# Nanobody design against a zinc finger CGNR domain-containing protein

The target is a zinc finger CGNR domain-containing protein from Hyphomicrobiales.

Target sequence: MADETSAKHRAPRRRDWRFLFRSDSLALNFTATVAGPRPRPDGKDRLSEPALLDRWFCEAQLPPLAHEVSERGLEKAKALRESIFRVAVSGLKTTTVSPDDVEHINSAARAGVAPLRLGPDGQSAIPPDESTLDELLGLIARDAIDVFSGPYRDRIRKCGSPKCQVLFVDRSRAGNRRWCAMSPCGDQASARAYRKRKKATVQEQL

Starting nanobody, numbered sequentially: QVQLQESGGGLVQAGGSLRLSCAASGSTSSIQLMGWYRQAPGKQREFVAISGKKRTSYAGSVKGRFTISRDNAKNTVYLQMNSLEPEDTAVYYCNVLDNGEDYWGQGTQVTVSA

Predicted structure:
Amino acid sequence: MADETSAKHRAPRRRDWRFLFRSDSLALNFTATVAGPRPRPDGKDRLSEPALLDRWFCEAQLPPLAHEVSERGLEKAKALRESIFRVAVSGLKTTTVSPDDVEHINSAARAGVAPLRLGPDGQSAIPPDESTLDELLGLIARDAIDVFSGPYRDRIRKCGSPKCQVLFVDRSRAGNRRWCAMSPCGDQASARAYRKRKKATVQEQL
Amino acid sequence: QVQLQESGGGLVQAGGSLRLSCAASGSTSSIQLMGWYRQAPGKQREFVAISGKKRTSYAGSVKGRFTISRDNAKNTVYLQMNSLEPEDTAVYYCNVLDNGEDYWGQGTQVTVSA
């Protein structure tokens, strides 16, 4: 069997190298740039170079950056990411939030605001041609504020897969979503449950 | 829908040069980024270089030695690798971000002997 059109050779495991956009929130997608459980050694932080933050903004479909991300800019972005993560986890655990993390999110939300522009037909918004780092971090911070203060604030979940741990907003009608995605996280849980029971059961539905 | 074909890898002695190519074909609509990543044995894949709309960017470990360029008419990205070191030994993967979707090549081996 020597079919070269077959895509047999694949890139190594996608979690190790790709950004995940499974959280149904810009801010929580930003927290997913750290893979796996926190805290962990920094080898799992996918924002390892300033250029990768720029790439994340492109994959998130945000306006292009006007300027190259500096090392200091990357550290600023990571600090905001971790403040958002900690506030989200405090909500999950019903624990007291850090005032420093709340102030950090609020400060970022104020620090960068791109002007909105209405299109010449009066019926559409025009995205900016480019944005500053502070403007894009401001969008993320305001999304975090919207999620934490909005109607889905009690539906912030941690993915049920032990290897994943992605935070997501459960916007499902039933409110019982357990995984950030069925594949691979839900499928892995189903296979594990099947092996434990010894008897085949109807496939897991979440 | 996008197929990527890398070429140009091989064995080279330290201090040498190689040029990698990656051609994108198929149903391309809005290529946002073209770039290169690499994975050495036992290590995680790491960023090497990206060519975007406005600028190119490099990992710190290759800056000044590697140059990314692209030919938009051919949807082809190149990586000129100079002053190669044994630490550059890896499988190099081409990456294209097209209309929000992420595509990867099969990889091409680069081996730099001492």
């Amino acid at each position: 069997m020597a079919d070269e059109t077959s895509a047999k050779h694949r890139a190594p495991r996608r979690r190790d190298w790709r950004f995940l956009f499974r959280s149904d929130s810009l801010a929580l997608n930003f927290t997913a740039t750290v893979a796996g459980p926190r805290p962990r050694p920094d080898g799992k932080d996918r924002l390892s170079e300033p250029a990768l933050l720029d790439r994340w903004f492109c994959e998130a479909q945000l306006p292009p950056l006007a300027h190259e991300v500096s090392e200091r800019g990357l550290e600023k972005a990571k600090a905001l990411r971790e403040s958002i993560f900690r506030v989200a986890v405090s909500g999950l655990k019903t624990t007291t939030v850090s005032p420093d993390d709340v102030e950090h999110i609020n400060s970022a939300a104020r620090a960068g605001v791109a002007p909105l522009r209405l299109g010449p037909d009066g019926q559409s918004a025009i995205p900016p041609d480019e944005s500053t780092l502070d403007e894009l971090l401001g969008l993320i911070a305001r999304d975090a504020i919207d999620v934490f203060s909005g109607p889905y604030r009690d539906r912030i979940r941690k993915c049920g897969s032990p290897k994943c741990q992605v935070l997501f907003v459960d916007r499902s009608r039933a409110g019982n979503r357990r995984w950030c995605a069925m594949s691979p996280c839900g499928d892995q849980a189903s296979a594990r449950a099947y092996r434990k029971r010894k008897k085949a059961t109807v496939q897991e539905q979440l | 829908q996008v197929q990527l074909q890398e070429s140009g890898g091989g064995l080279v002695q330290a201090g040498g040069s190689l040029r990698l190519s990656c051609a994108a074909s198929g149903s391309t609509s809005s290529i946002q980024l073209m770039g290169w990543y690499r994975q050495a044995p036992g290590k995680q894949r790491e960023f090497v270089a990206i060519s975007g709309k406005k600028r190119t960017s490099y990992a710190g470990s290759v800056k000044g030695r590697f140059t990314i360029s692209r030919d938009n008419a051919k949807n082809t990205v190149y990586l000129q690798m100079n002053s190669l070191e044994p630490e550059d030994t890896a499988v190099y993967y081409c990456n294209v971000l097209d209309n929000g979707e992420d595509y990867w090549g099969q990889g091409t081996q680069v081996t730099v002997s001492a």

All structures and effects on binding described here were computed, and none was measured.

## The charged contacts of CDR2 and CDR3

The first variant applied S57F/A59V/D102Y to the starting nanobody, the initial template. Binder S57 rested on target A51, and binder A59 grazed target E49. Binder D102 formed a salt bridge with target R55, close to the like charge of target E59. The modelled interaction became much weaker, and no reliable pose emerged. Losing the salt bridge and crowding position 57 were both plausible causes.

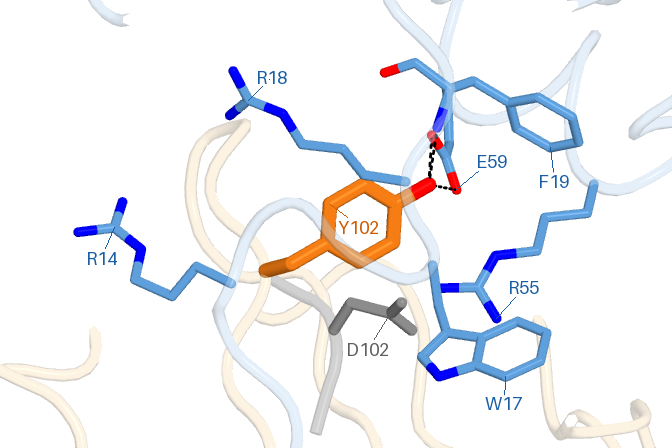
D102Y is shown with the old side chain in gray, the new one in orange and target residues, including R55 and E59, in blue. Dashes in these pictures mark polar contacts in a single prediction; the discussion ignores those that don't recur across predictions.

D102L changed only the aspartate that paired with target R55. This variant was predicted to bind worse and could not be placed with confidence. Leucine cannot balance an arginine's charge, so the salt bridge was probably worth more than any relief from repulsion by target E59.

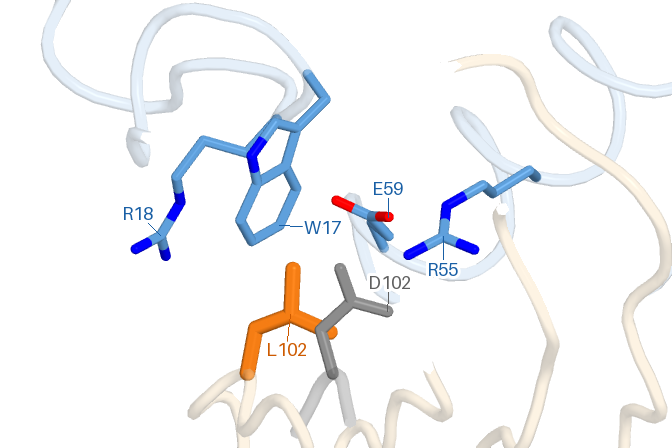
D102L is shown near target W17, R18, R55 and E59.

R55Y/A59L/G100F altered the binder's own R55, which formed a salt bridge with target D54, hydrogen-bonded to the target L65 backbone and lay against target L65, H67 and E68. Binder A59 and G100 only brushed target E49 and Q61, respectively. Predicted binding fell sharply, leaving no dependable pose. The arginine had the most contacts to lose, although the three mutations could not be separated.

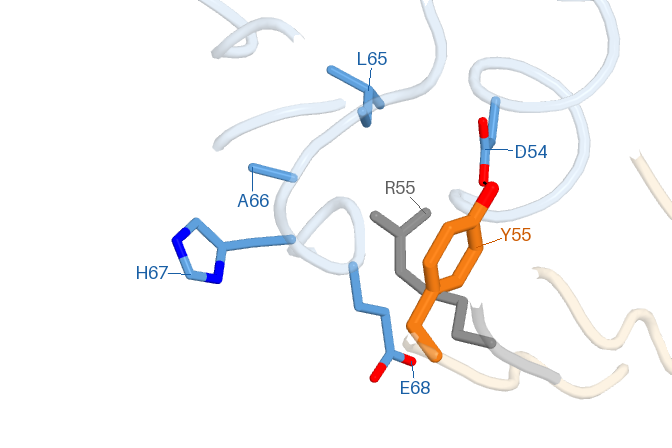
R55Y is shown beside target D54 and L65 to E68.

## CDR2 against the target helix

I50Q replaced a binder isoleucine that packed against target R55. The modelled interaction grew stronger, and the variant became the template. The glutamine hydrogen-bonded to the backbone of target A51, suggesting that a polar tip could be useful against this helix.

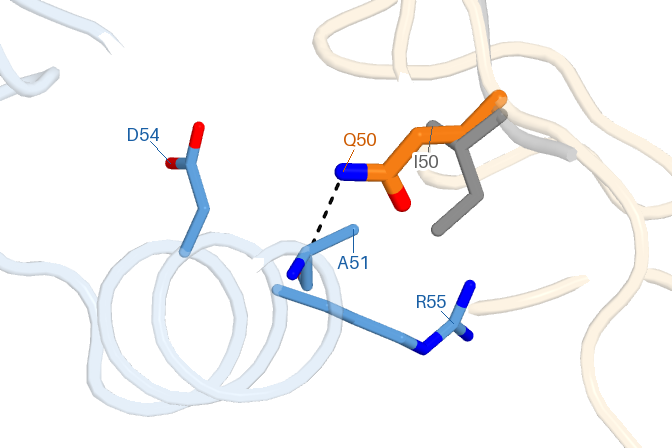
I50Q is shown with target A51, D54 and R55.

G52L added a side chain where the binder had no steady target contact. It was predicted to bind better and was carried forward. The leucine packed on target D54 and C58, probably covering helix surface that glycine had left bare. Binder Q32 also reached target C58, while binder L33 and L97 left it and binder K54 lost its salt bridge to target E130.

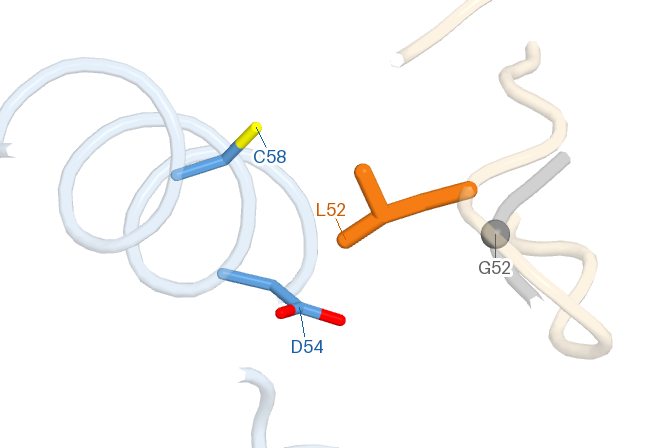
G52L is shown with target D54 and C58.

T56G removed a binder side chain that had no lasting contact with the target. Predicted binding was about the same, so the template stayed. The glycine made no contact either, but the pose shifted, and binder L52 traded target C58 for P64.

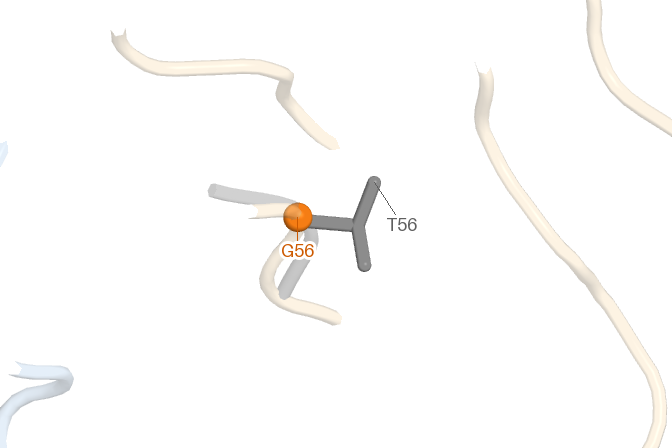
T56G is shown with no target residue close enough to draw.

## CDR1 and the neighbouring loops

Q32Y/R55L/D102N changed all three binder loops. Q32 lay on target C58, while binder R55 and D102 held salt bridges to target D54 and R55, respectively. The variant was predicted to bind far worse, with no trustworthy pose. Removing both charge pairs at once was a likely cause, though the tyrosine may have contributed.

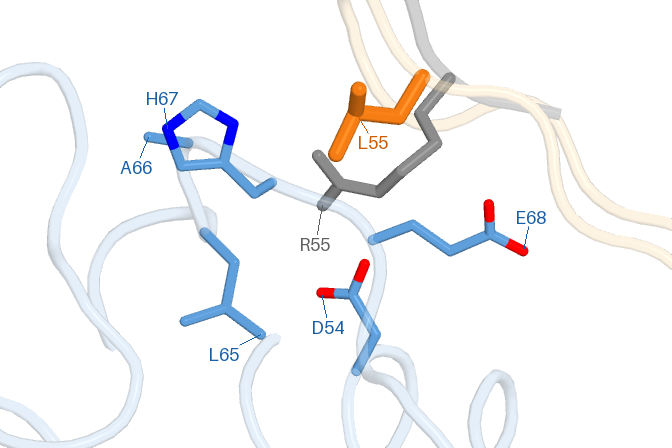
R55L is shown near target D54 and L65 to E68.

S30N altered a CDR1 residue with no steady hold on the target. The modelled interaction was essentially unchanged, and the mutation was not kept. Asparagine also stayed clear of the target, consistent with a position outside the interface.

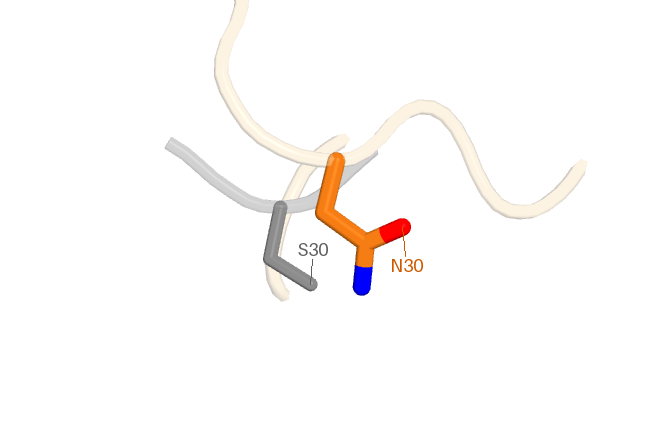
S30N is shown with no target residue within drawing range.

In Q32L/S57K/Y103L, the binder's original glutamine touched target C58, its serine touched target A51, and its tyrosine had no stable contact. The modelled interaction weakened greatly, and no convincing pose was found. A long lysine may have fitted poorly at position 57, but no variant tested it alone.

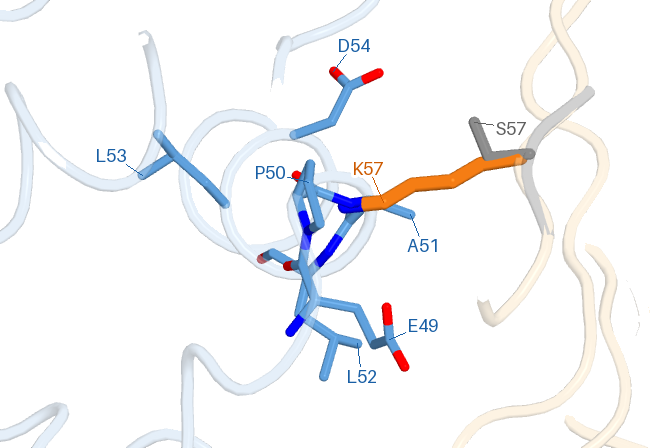
S57K is shown near target E49 to D54, with the variant laid onto the template's pose.

## Around target D54 and R55

Q50I/T56G/D102E restored the binder's original isoleucine, repeated the glycine mutation and lengthened the CDR3 acid. Binder Q50 had packed on target A51 and bonded to its backbone, T56 had no steady contact, and D102 paired with target R55. The combination was predicted to bind better and became the template.

In a shifted pose, binder E102 formed salt bridges with both target R14 and R55, while remaining near E59. Binder I50 packed on target D54 and R55. Binder S57 gained a hydrogen bond to target D54, and binder R55 gained one to the target H67 backbone. Glutamate's longer reach was a plausible reason for the improvement, but the credit belonged to the three mutations together.

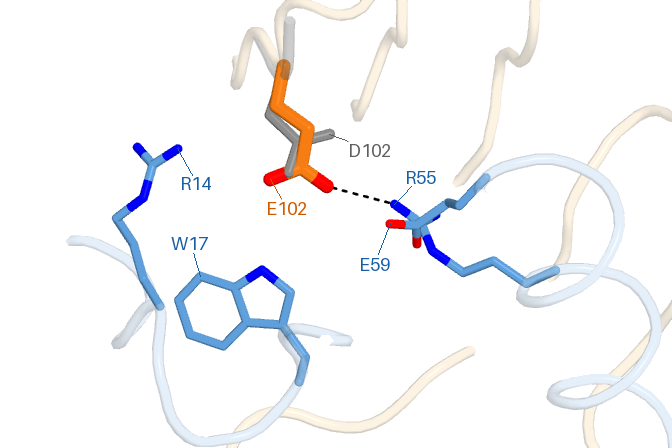
D102E is shown with target R14, W17, R55 and E59, with the old binder laid onto the new pose.

R55K kept the charge of the binder arginine, which now paired with target D54 and bonded to the backbones of target L65 and H67. The modelled interaction got weaker. Lysine retained the D54 and L65 bonds but lost H67, and the shift in pose broke the bond from binder S57 to target D54. Charge alone evidently could not replace arginine's flat, hydrogen-bonding head.

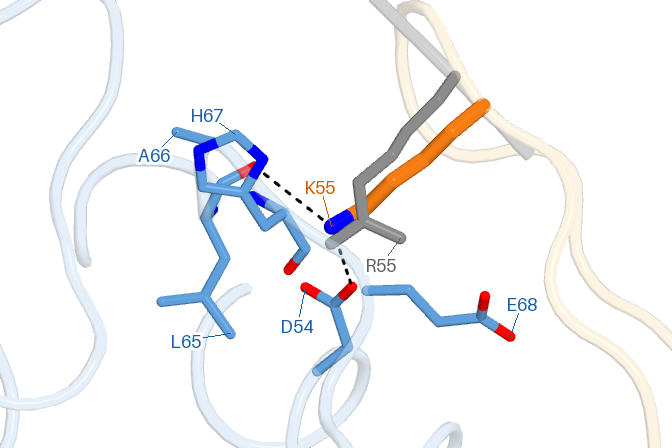
R55K is shown with target D54 and L65 to E68.

Q32L/R55F/S57V made three polar binder residues hydrophobic. Q32 had barely reached target Q61, while R55 and S57 both bonded to target D54, the arginine also holding the target's loop backbone. Predicted binding dropped steeply. In an altered pose, the leucine lay on target C58, the phenylalanine on target L65 to E68 and the valine on target A51. This packing apparently did not compensate for the lost polar bonds.

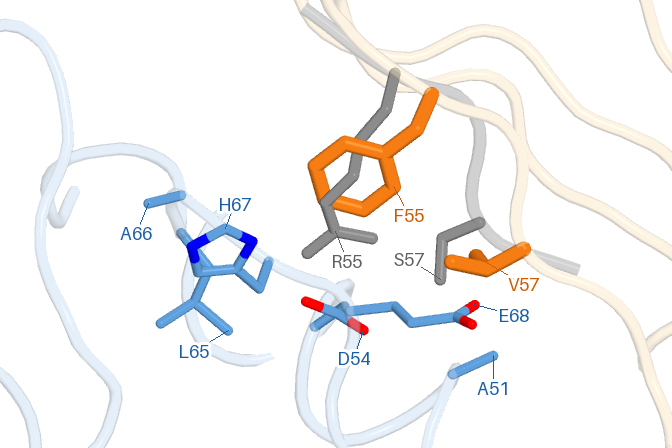
R55F and S57V are shown with target A51, D54 and L65 to E68.

I50S shortened the binder residue lying on target D54 and R55. This variant was predicted to bind worse. Serine made no steady contact, and the pose moved. Since isoleucine and glutamine had both reached the helix, serine was probably too short.

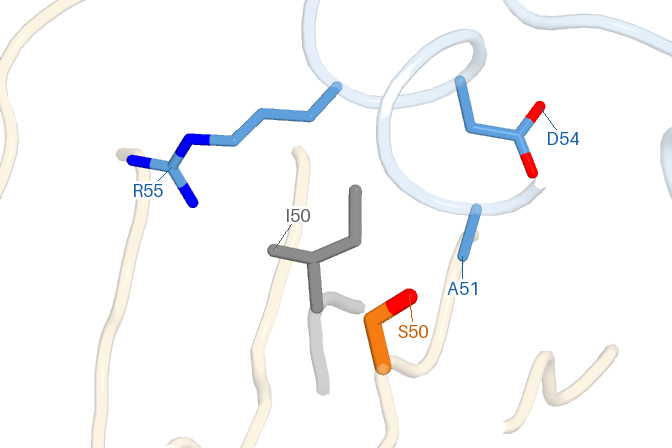
I50S is shown near target A51, D54 and R55.

S57D put an acid in place of the binder serine that hydrogen-bonded to target D54. A weaker modelled interaction followed. The aspartate touched target A51 but lost the hydrogen bond and sat near target D54 and E68, whose like charges probably repelled it.

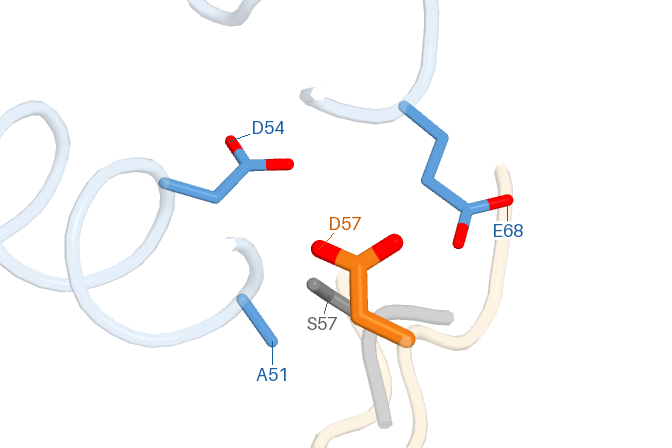
S57D is shown with target A51, D54 and E68.

L33T/R55W/E102N changed binder L33, which packed on target R55 and C58, along with the binder residues forming salt bridges to target D54 and to target R14 and R55. The variant was predicted to bind much worse and had no credible pose. Losing charge pairs and packing together could explain this, without singling out one mutation.

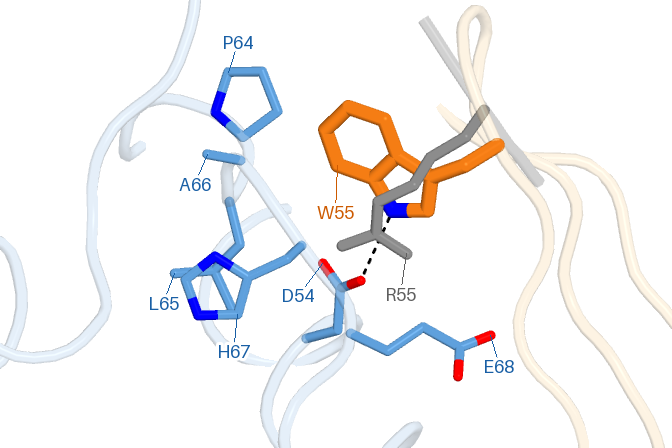
R55W is shown near target D54 and P64 to E68.

R55H placed a small polar ring where the binder arginine linked target D54 to the L65 and H67 backbones. Predicted binding held about level, and the template was retained. In a shifted pose, histidine hydrogen-bonded to target D54 and the L65 backbone and packed on D54, L65, H67 and E68. Given the lysine result, a flat group able to hydrogen-bond seemed to matter more than a full charge.

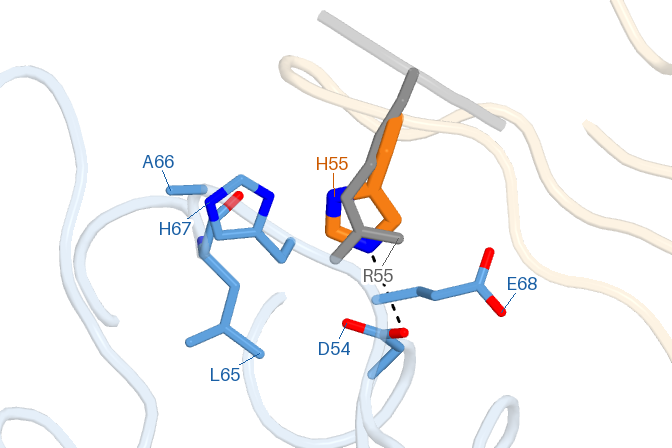
R55H is shown with target D54 and L65 to E68.

S57Y enlarged the binder serine that rested on and bonded to target D54. The modelled interaction became far weaker. Tyrosine nevertheless bonded to target D54 and the V69 backbone and packed on target P50, A51, D54 and E68. Its bulk may have pushed the binder out of place: binder I50, R55 and G60 lost contacts with target D54, H67 and E49, respectively.

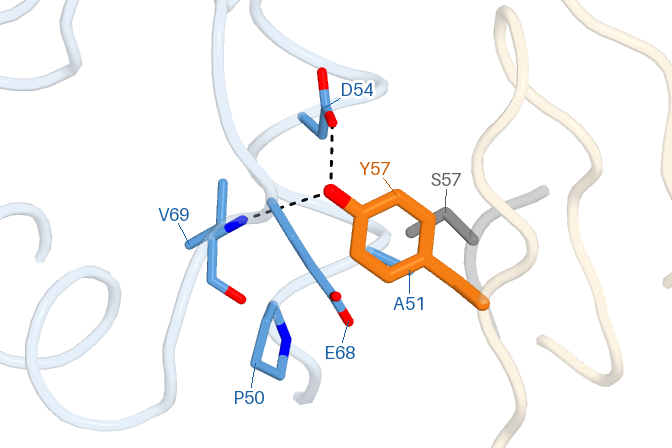
S57Y is shown with target P50, A51, D54, E68 and V69.

## The whole interface

The best design overall carried G52L/T56G/D102E, with position 50 back to isoleucine. It was predicted to bind far better than the starting nanobody, and its interface was modelled with confidence.

Final sequence: QVQLQESGGGLVQAGGSLRLSCAASGSTSSIQLMGWYRQAPGKQREFVAISLKKRGSYAGSVKGRFTISRDNAKNTVYLQMNSLEPEDTAVYYCNVLDNGEEYWGQGTQVTVSA

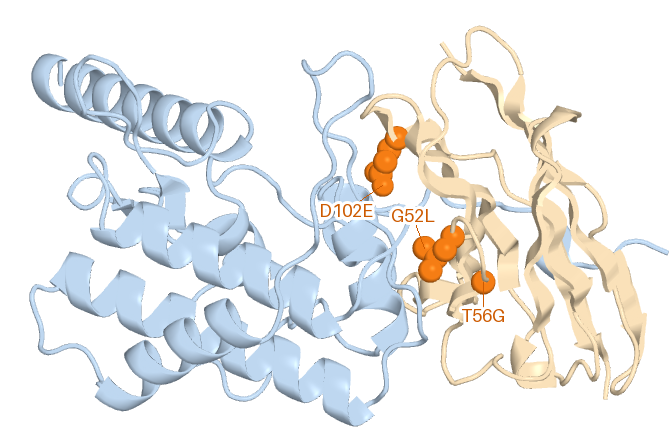
The final complex is shown with the target in pale blue, the binder in pale orange and side chains that differ from the start as orange spheres.

## What the target wants

The predictions favored a binder that engaged both target D54 and R55. Binder position 102 called for an acid, with glutamate reaching target R14 as well as R55. Binder Y37 and N95 also hydrogen-bonded to target R55. Facing target D54, binder position 55 suited arginine or histidine, and position 57 suited a small, neutral hydrogen-bond donor such as serine.

Packing along the target helix was favored from leucine at binder position 52 and a side chain with enough reach at 50, either isoleucine or glutamine. Binder L33 covered target C58. Framework residues Y37, R45 and W104 lay on target W17 and F47 on target A51 and L52, though none of these four was varied.

The predictions argued against removing the acid at binder position 102, using serine at 50 or lysine at 55, and placing an acid or a bulky ring at 57. Hydrophobic residues at 55 also fared badly, although they appeared only alongside other mutations.